Designing a minibinder against a RelE/ParE family toxin

A phenylalanine in a loop marked this site, which also took in hydrophobic strand residues and several arginines. The target was a type II toxin-antitoxin system RelE/ParE family toxin from Verrucomicrobiaceae. All structures and effects on binding came from computation, and none was measured.

Target sequence: MRYRVVITAPADRNFRDHFQWIRDRSVQGADQWRARIIDAVRSLETDPERHALARESAAFPVSIRCLLVGKGRSAFRILFHVAGEEVRILAIRRPAQDLMNPPDAESGF

Starting binder, 82 residues: SRLLKILKENREEVFRLYEEYKRNIGKSKKSREAVERKVAAFLKRLQKKHGLSDSQLELLEMLVYYLKMQSPEDFKRIIENQ

This is the structural model for those sequences.
Amino acid sequence: MRYRVVITAPADRNFRDHFQWIRDRSVQGADQWRARIIDAVRSLETDPERHALARESAAFPVSIRCLLVGKGRSAFRILFHVAGEEVRILAIRRPAQDLMNPPDAESGF
Amino acid sequence: SRLLKILKENREEVFRLYEEYKRNIGKSKKSREAVERKVAAFLKRLQKKHGLSDSQLELLEMLVYYLKMQSPEDFKRIIENQ
């Protein structure tokens, strides 16, 4: 089964902001990063529910899943949800240092 | 969730903003951006009122974007249900 992948406005803003930040430091690095993100987003056309729930999922009335791109400090988190035959990309974020403090958003939900 | 509960407690303004967003989908970029600014201002007011962290505001923004993609029937069901 093949899903239609849709990028939301906030995810598109995340993508553009990250791309520019990397490009200011390395044009080649930004191009490589962009290619990796595009490939990862396209990979969600198949079997998107194989990906684990994001910790952010508790804030939503639906399951929000996370696809990791890269490793270590360079890793990005693609947050998405599956609606019928559609995959909606809600955010493209760095690993969340700002979401890990006790008591955090998860304990307040 | 707490964030969804906060939106439900403010459902009159939430519905007004949702309807304004839907009315402006096919209109100019300037008109659509004006609606987005109203939504952003509303979420900032909720952040202050409820003492939300910046991380919680980001989650609220994500939740609002999820909700605006819903049909009117699903939006109403989500916001008006307990």

Each variant was built from the best design so far, the incumbent, and compared with it. Substitutions always refer to the binder, which met the target mainly through its third helix.

1. S1L+M62Q changed Ser1, which hydrogen-bonded to the backbone of target Ala59, and Met62, which lay against target Phe60, Leu79 and Ala91. With this pair included, the binder was predicted to underperform the incumbent. No reliable pose emerged. A polar amide may have suited that hydrophobic patch poorly, but the lost serine could also have mattered.

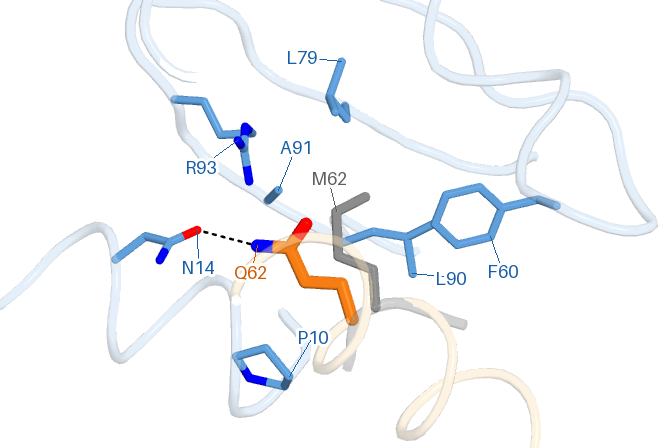
M62Q near target Phe60, Leu79 and Ala91, with the old side chain gray, the new one orange and target residues blue. The close-ups each come from a single predicted structure, whose polar contacts are dashed; the description keeps to bonds found in a majority of the models.

2. L3V+M62F replaced Leu3, which touched target Phe109, and again Met62. The short prediction: likely worse binding. The binder could not be placed with confidence. A rigid ring may not have fitted where flexible methionine did, though the two substitutions were not separated.

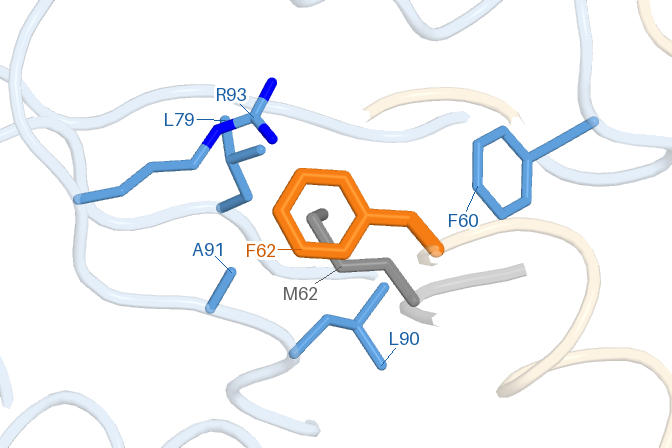
M62F near target Phe60, Leu79 and Leu90.

3. L59I altered a leucine resting on target Glu56 and Phe109. On evaluation, this binder was predicted to bind more strongly, and it became the incumbent. Ile59 kept only the Glu56 contact. Its branching may have fitted better, but the contacts alone did not explain the gain.

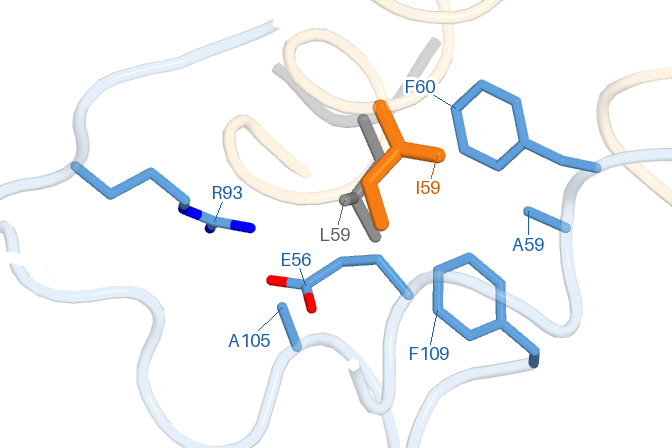
L59I near target Glu56, Phe60 and Phe109.

4. M62V+Q70V changed Met62, which now also reached target Leu90, and Gln70, which grazed target Arg88. This variant was modelled as the weaker binder. Its pose was uncertain. Valine may have been too short for the patch, although either substitution could have been responsible.

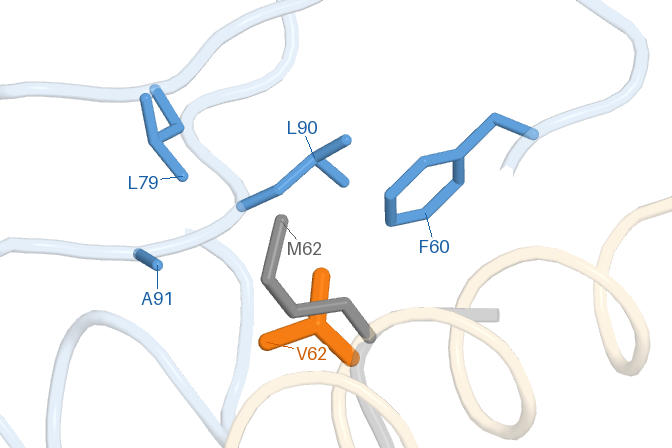
M62V near target Phe60, Leu79, Leu90 and Ala91.

5. S55D+M69L replaced Ser55, which had no stable contact, and Met69, which touched target Thr8 and Arg88. With both included, the binder was predicted to outbind the incumbent by a wide margin, and both were carried forward. Asp55 formed salt bridges with target Arg55 and Arg93, Leu69 retained Arg88, and binder Glu61 settled against target Pro10. Pairing an acid with two arginines was a plausible source of the gain, but leucine's share was unknown.

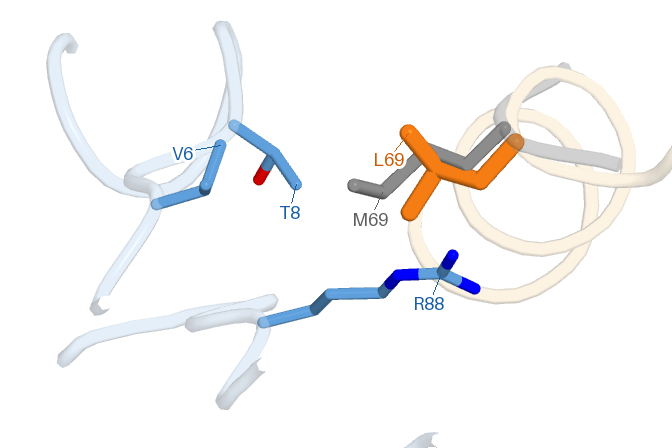
M69L near target Val6, Thr8 and Arg88.

6. Y66F removed the hydroxyl from a tyrosine touching target Phe60, Pro61, Val62, His81 and Leu90. In brief, binding was expected to stay about the same, and the incumbent remained. Phenylalanine kept all but Leu90, while binder Ile78 came against target Pro61. The hydroxyl appeared dispensable.

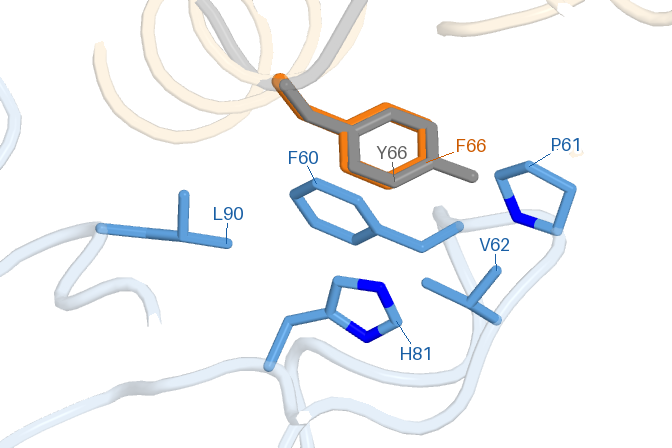
Y66F near target Phe60, Pro61, Val62 and His81.

7. D54R+E61L changed Asp54, which had no lasting contact, and Glu61, which touched target Pro10 and formed a salt bridge with target Arg13. The computed binding roughly matched the incumbent's, so neither was kept. Arg54 lay against target Phe109 and hydrogen-bonded to its backbone, while Leu61 touched target Pro10 and Phe109. These new contacts may have offset the lost salt bridge.

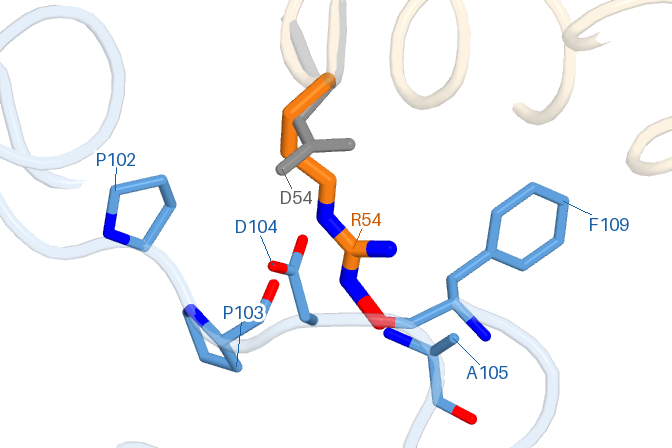
D54R near target Asp104, Ala105 and Phe109.

8. Y66A removed the ring that lay against target residues 60 to 62, His81 and Leu90. This variant was predicted to be a far weaker binder. Alanine only brushed target Val62 and Leu90, the binder shifted, and its Asp55 lost the bridge to target Arg55. Together with Y66F, this suggested that the ring's bulk held the helix in place.

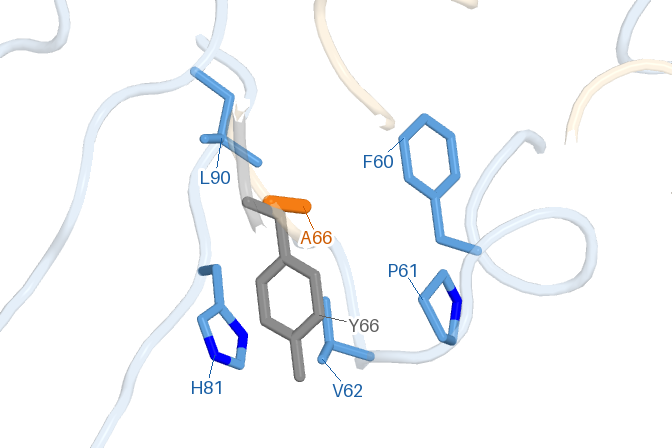
Y66A near target Phe60, Val62, His81 and Leu90.

9. S53T+M62I changed Ser53, a loop residue without steady contact, and Met62 on the hydrophobic patch. Carrying both, the binder was predicted to fall far short of the incumbent. Thr53 made no steady contact either, and Ile62 missed target Leu79. Binder Glu61 lost target Pro10 and Arg13, and binder Leu69 lost target Arg88. Isoleucine's shorter reach was a likely cause, though it was not tested alone.

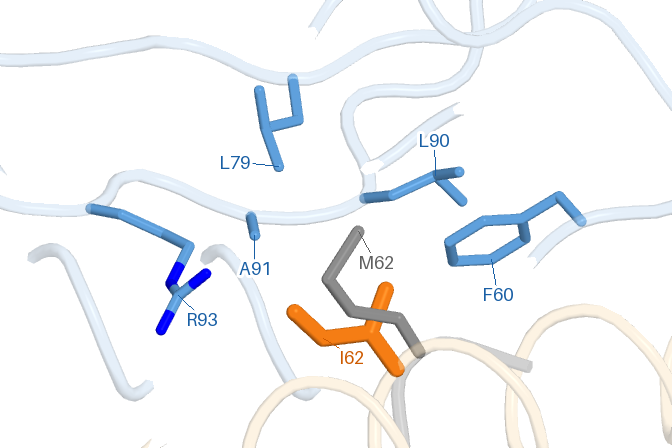
M62I near target Phe60, Leu79, Leu90 and Ala91.

10. I78F enlarged a fourth-helix residue that only skimmed target Pro61. The prediction, in short: much worse binding. Phe78 did pack against that proline, but the pose moved, and binder Glu61, Met62 and Tyr65 lost target Pro10, Leu90 and Ala9, respectively. The ring may have levered the main helix out of position.

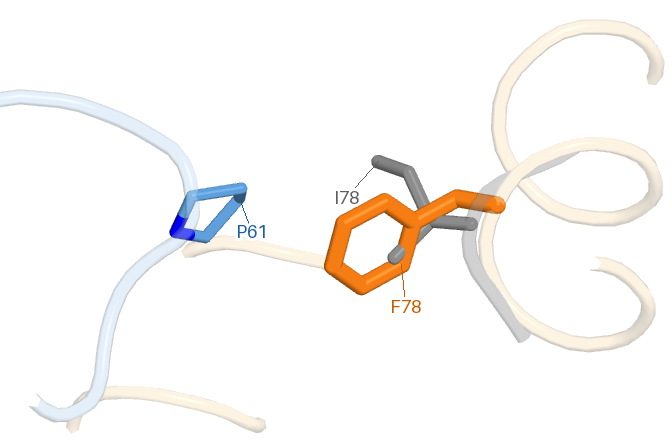
I78F beside target Pro61, with the old binder laid onto the new pose.

11. I59F replaced the isoleucine resting on target Glu56. When evaluated, this binder was predicted to bind far more weakly. No dependable pose was found. A position that accepted leucine and isoleucine perhaps lacked room for a ring.

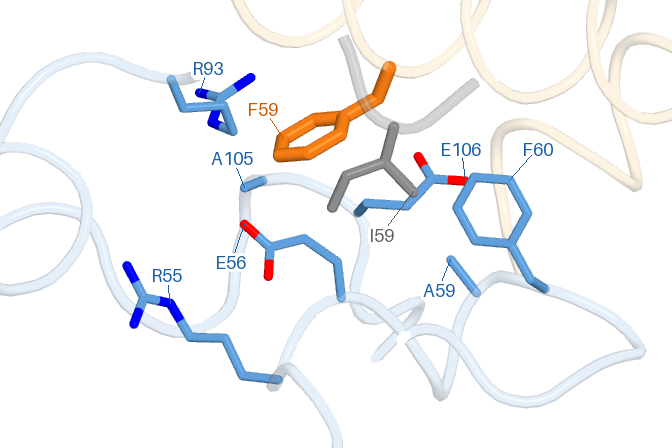
I59F near target Glu56, Phe60 and Arg93.

12. D55L+L63I changed Asp55, the partner of target Arg55 and Arg93, and Leu63, which touched target Ala59 and Phe60. The variant was modelled as much the weaker binder. Its placement was unresolved. Leucine could not form the salt bridges, a likely cost, but L63I may have contributed too.

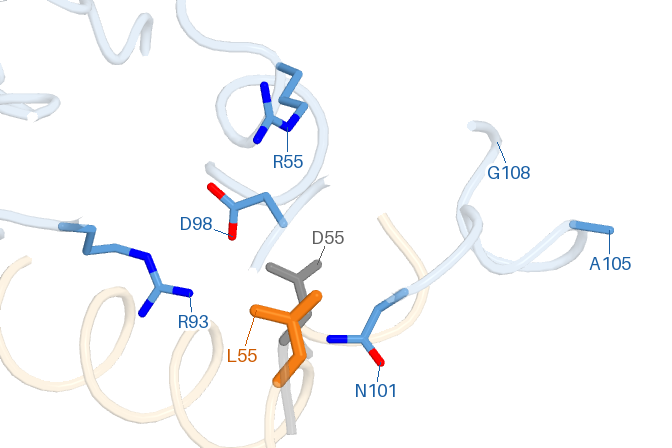
D55L near target Arg55, Arg93 and Asp98.

13. M62V alone shortened the methionine spanning target Phe60, Leu79, Leu90 and Ala91. With it, the binder was expected to underperform the incumbent badly. Valine reached only Phe60 and Leu90, the pose shifted, and the salt bridges to target Arg13 and Arg55 disappeared. This position seemed to need methionine's length and flexibility, consistent with every replacement tried there.

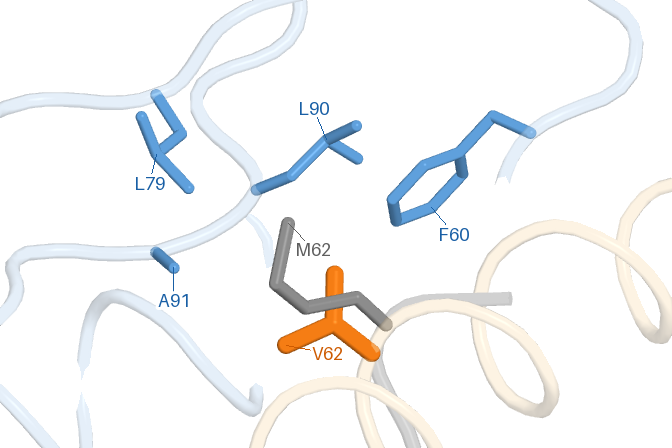
M62V near target Phe60, Leu79, Leu90 and Ala91.

14. E58Y replaced a glutamate that lay along target Arg93 and formed a salt bridge with it. Put briefly, worse binding was predicted. Tyrosine touched target Arg93 and Glu56 and hydrogen-bonded to the latter. Those contacts apparently did not repay the lost charge pairing.

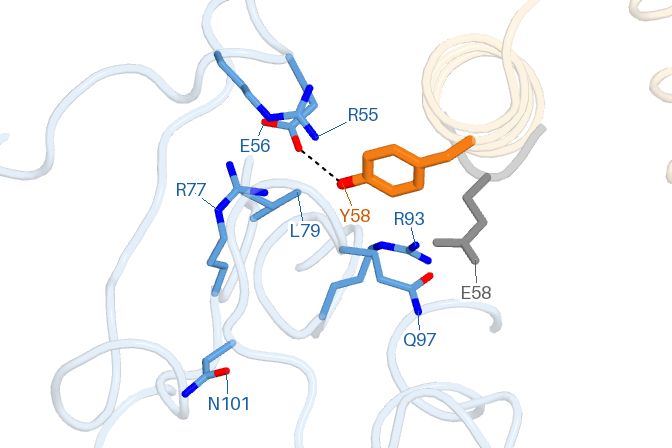
E58Y near target Arg55, Glu56 and Arg93.

15. D55L alone removed the acid bridging target Arg55 and Arg93. Its computed binding was far weaker than the incumbent's. Leu55 touched target Asp98 instead, and binder Glu61 lost target Pro10. This single substitution supported the inference that the arginine pair favored a negative charge here.

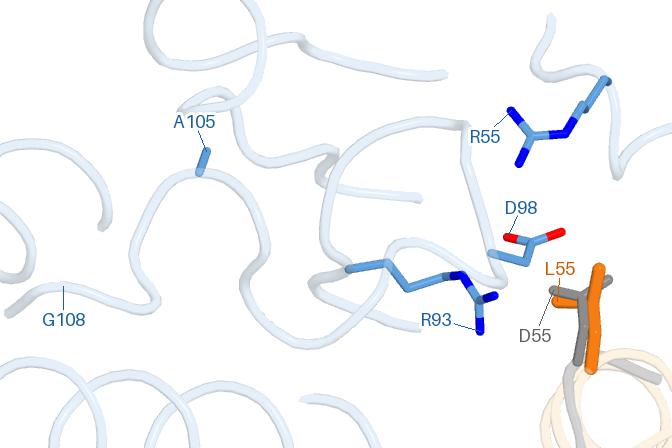
D55L near target Arg55, Arg93 and Asp98.

16. D54N+L63V changed Asp54, still without steady contact, and Leu63, which rested on target Ala59 and Phe60. This variant was predicted to be the weaker binder. Asn54 found no partner and Val63 kept both contacts, but the pose slid, moving binder Ser1's hydrogen bond from the backbone of target Ala59 to that of Ala58. The smaller valine may have reseated the helix, though the lost charge could also have mattered.

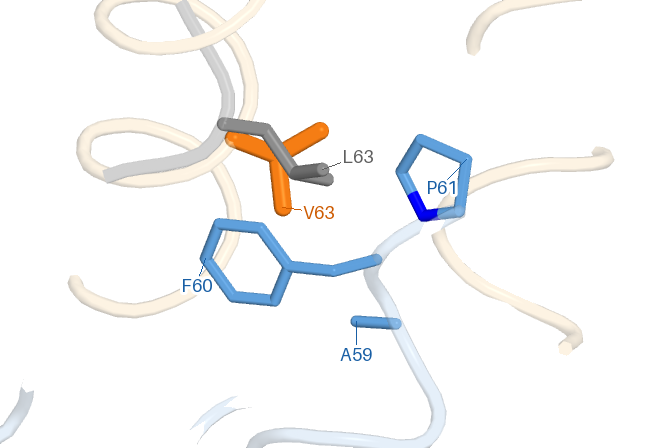
L63V near target Ala59, Phe60 and Pro61.

17. K68F replaced a third-helix lysine with no stable target contact. With it included, the binder was predicted to outbind the incumbent, and it was kept. Phe68 made no steady contact either, although binder Leu4 now touched target Pro61. Any benefit was presumably indirect, and the contacts did not establish its cause.

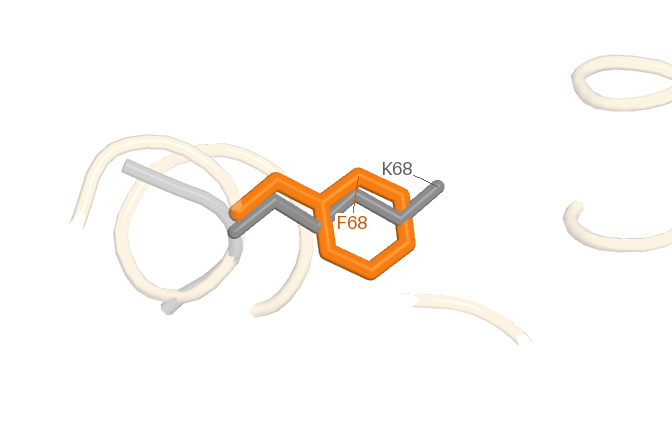
K68F, with no target residue close enough to be drawn.

The best design overall carried S55D+L59I+K68F+M69L. It had a confidently modelled interface and was predicted to bind far better than the starting design.

Final binder: SRLLKILKENREEVFRLYEEYKRNIGKSKKSREAVERKVAAFLKRLQKKHGLSDDQLEILEMLVYYLFLQSPEDFKRIIENQ

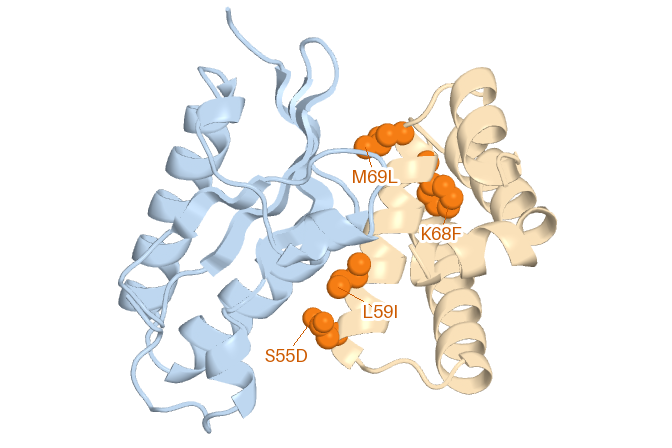
The whole final complex, with the target pale blue, the binder pale orange and side chains that differ from the start as orange spheres.

The predictions favored a helix with a hydrophobic center and acids at one end. In the center, binder position 62 did best with long, flexible methionine across target Phe60, Leu79, Leu90 and Ala91. Binder position 66 needed a ring, tyrosine or phenylalanine, against target residues 60 to 62 and His81. The acids were binder Asp55, between target Arg55 and Arg93, and binder Glu58, beside that same Arg93. Binder Glu61's bridge to target Arg13 appeared more negotiable, at least alongside D54R.

Around this core, the predictions favored binder Ile59 against target Glu56 and an indirect contribution from binder Phe68. The best design also placed Leu63 on target Ala59 and Phe60, Tyr65 on target Ala9 and Pro10, and Leu69 on target Arg88, although none was tested alone. The predictions argued against shortening binder residue 62 or 66, replacing the acids at 55 or 58 with bulky neutral residues, and putting phenylalanine at 59 or 78.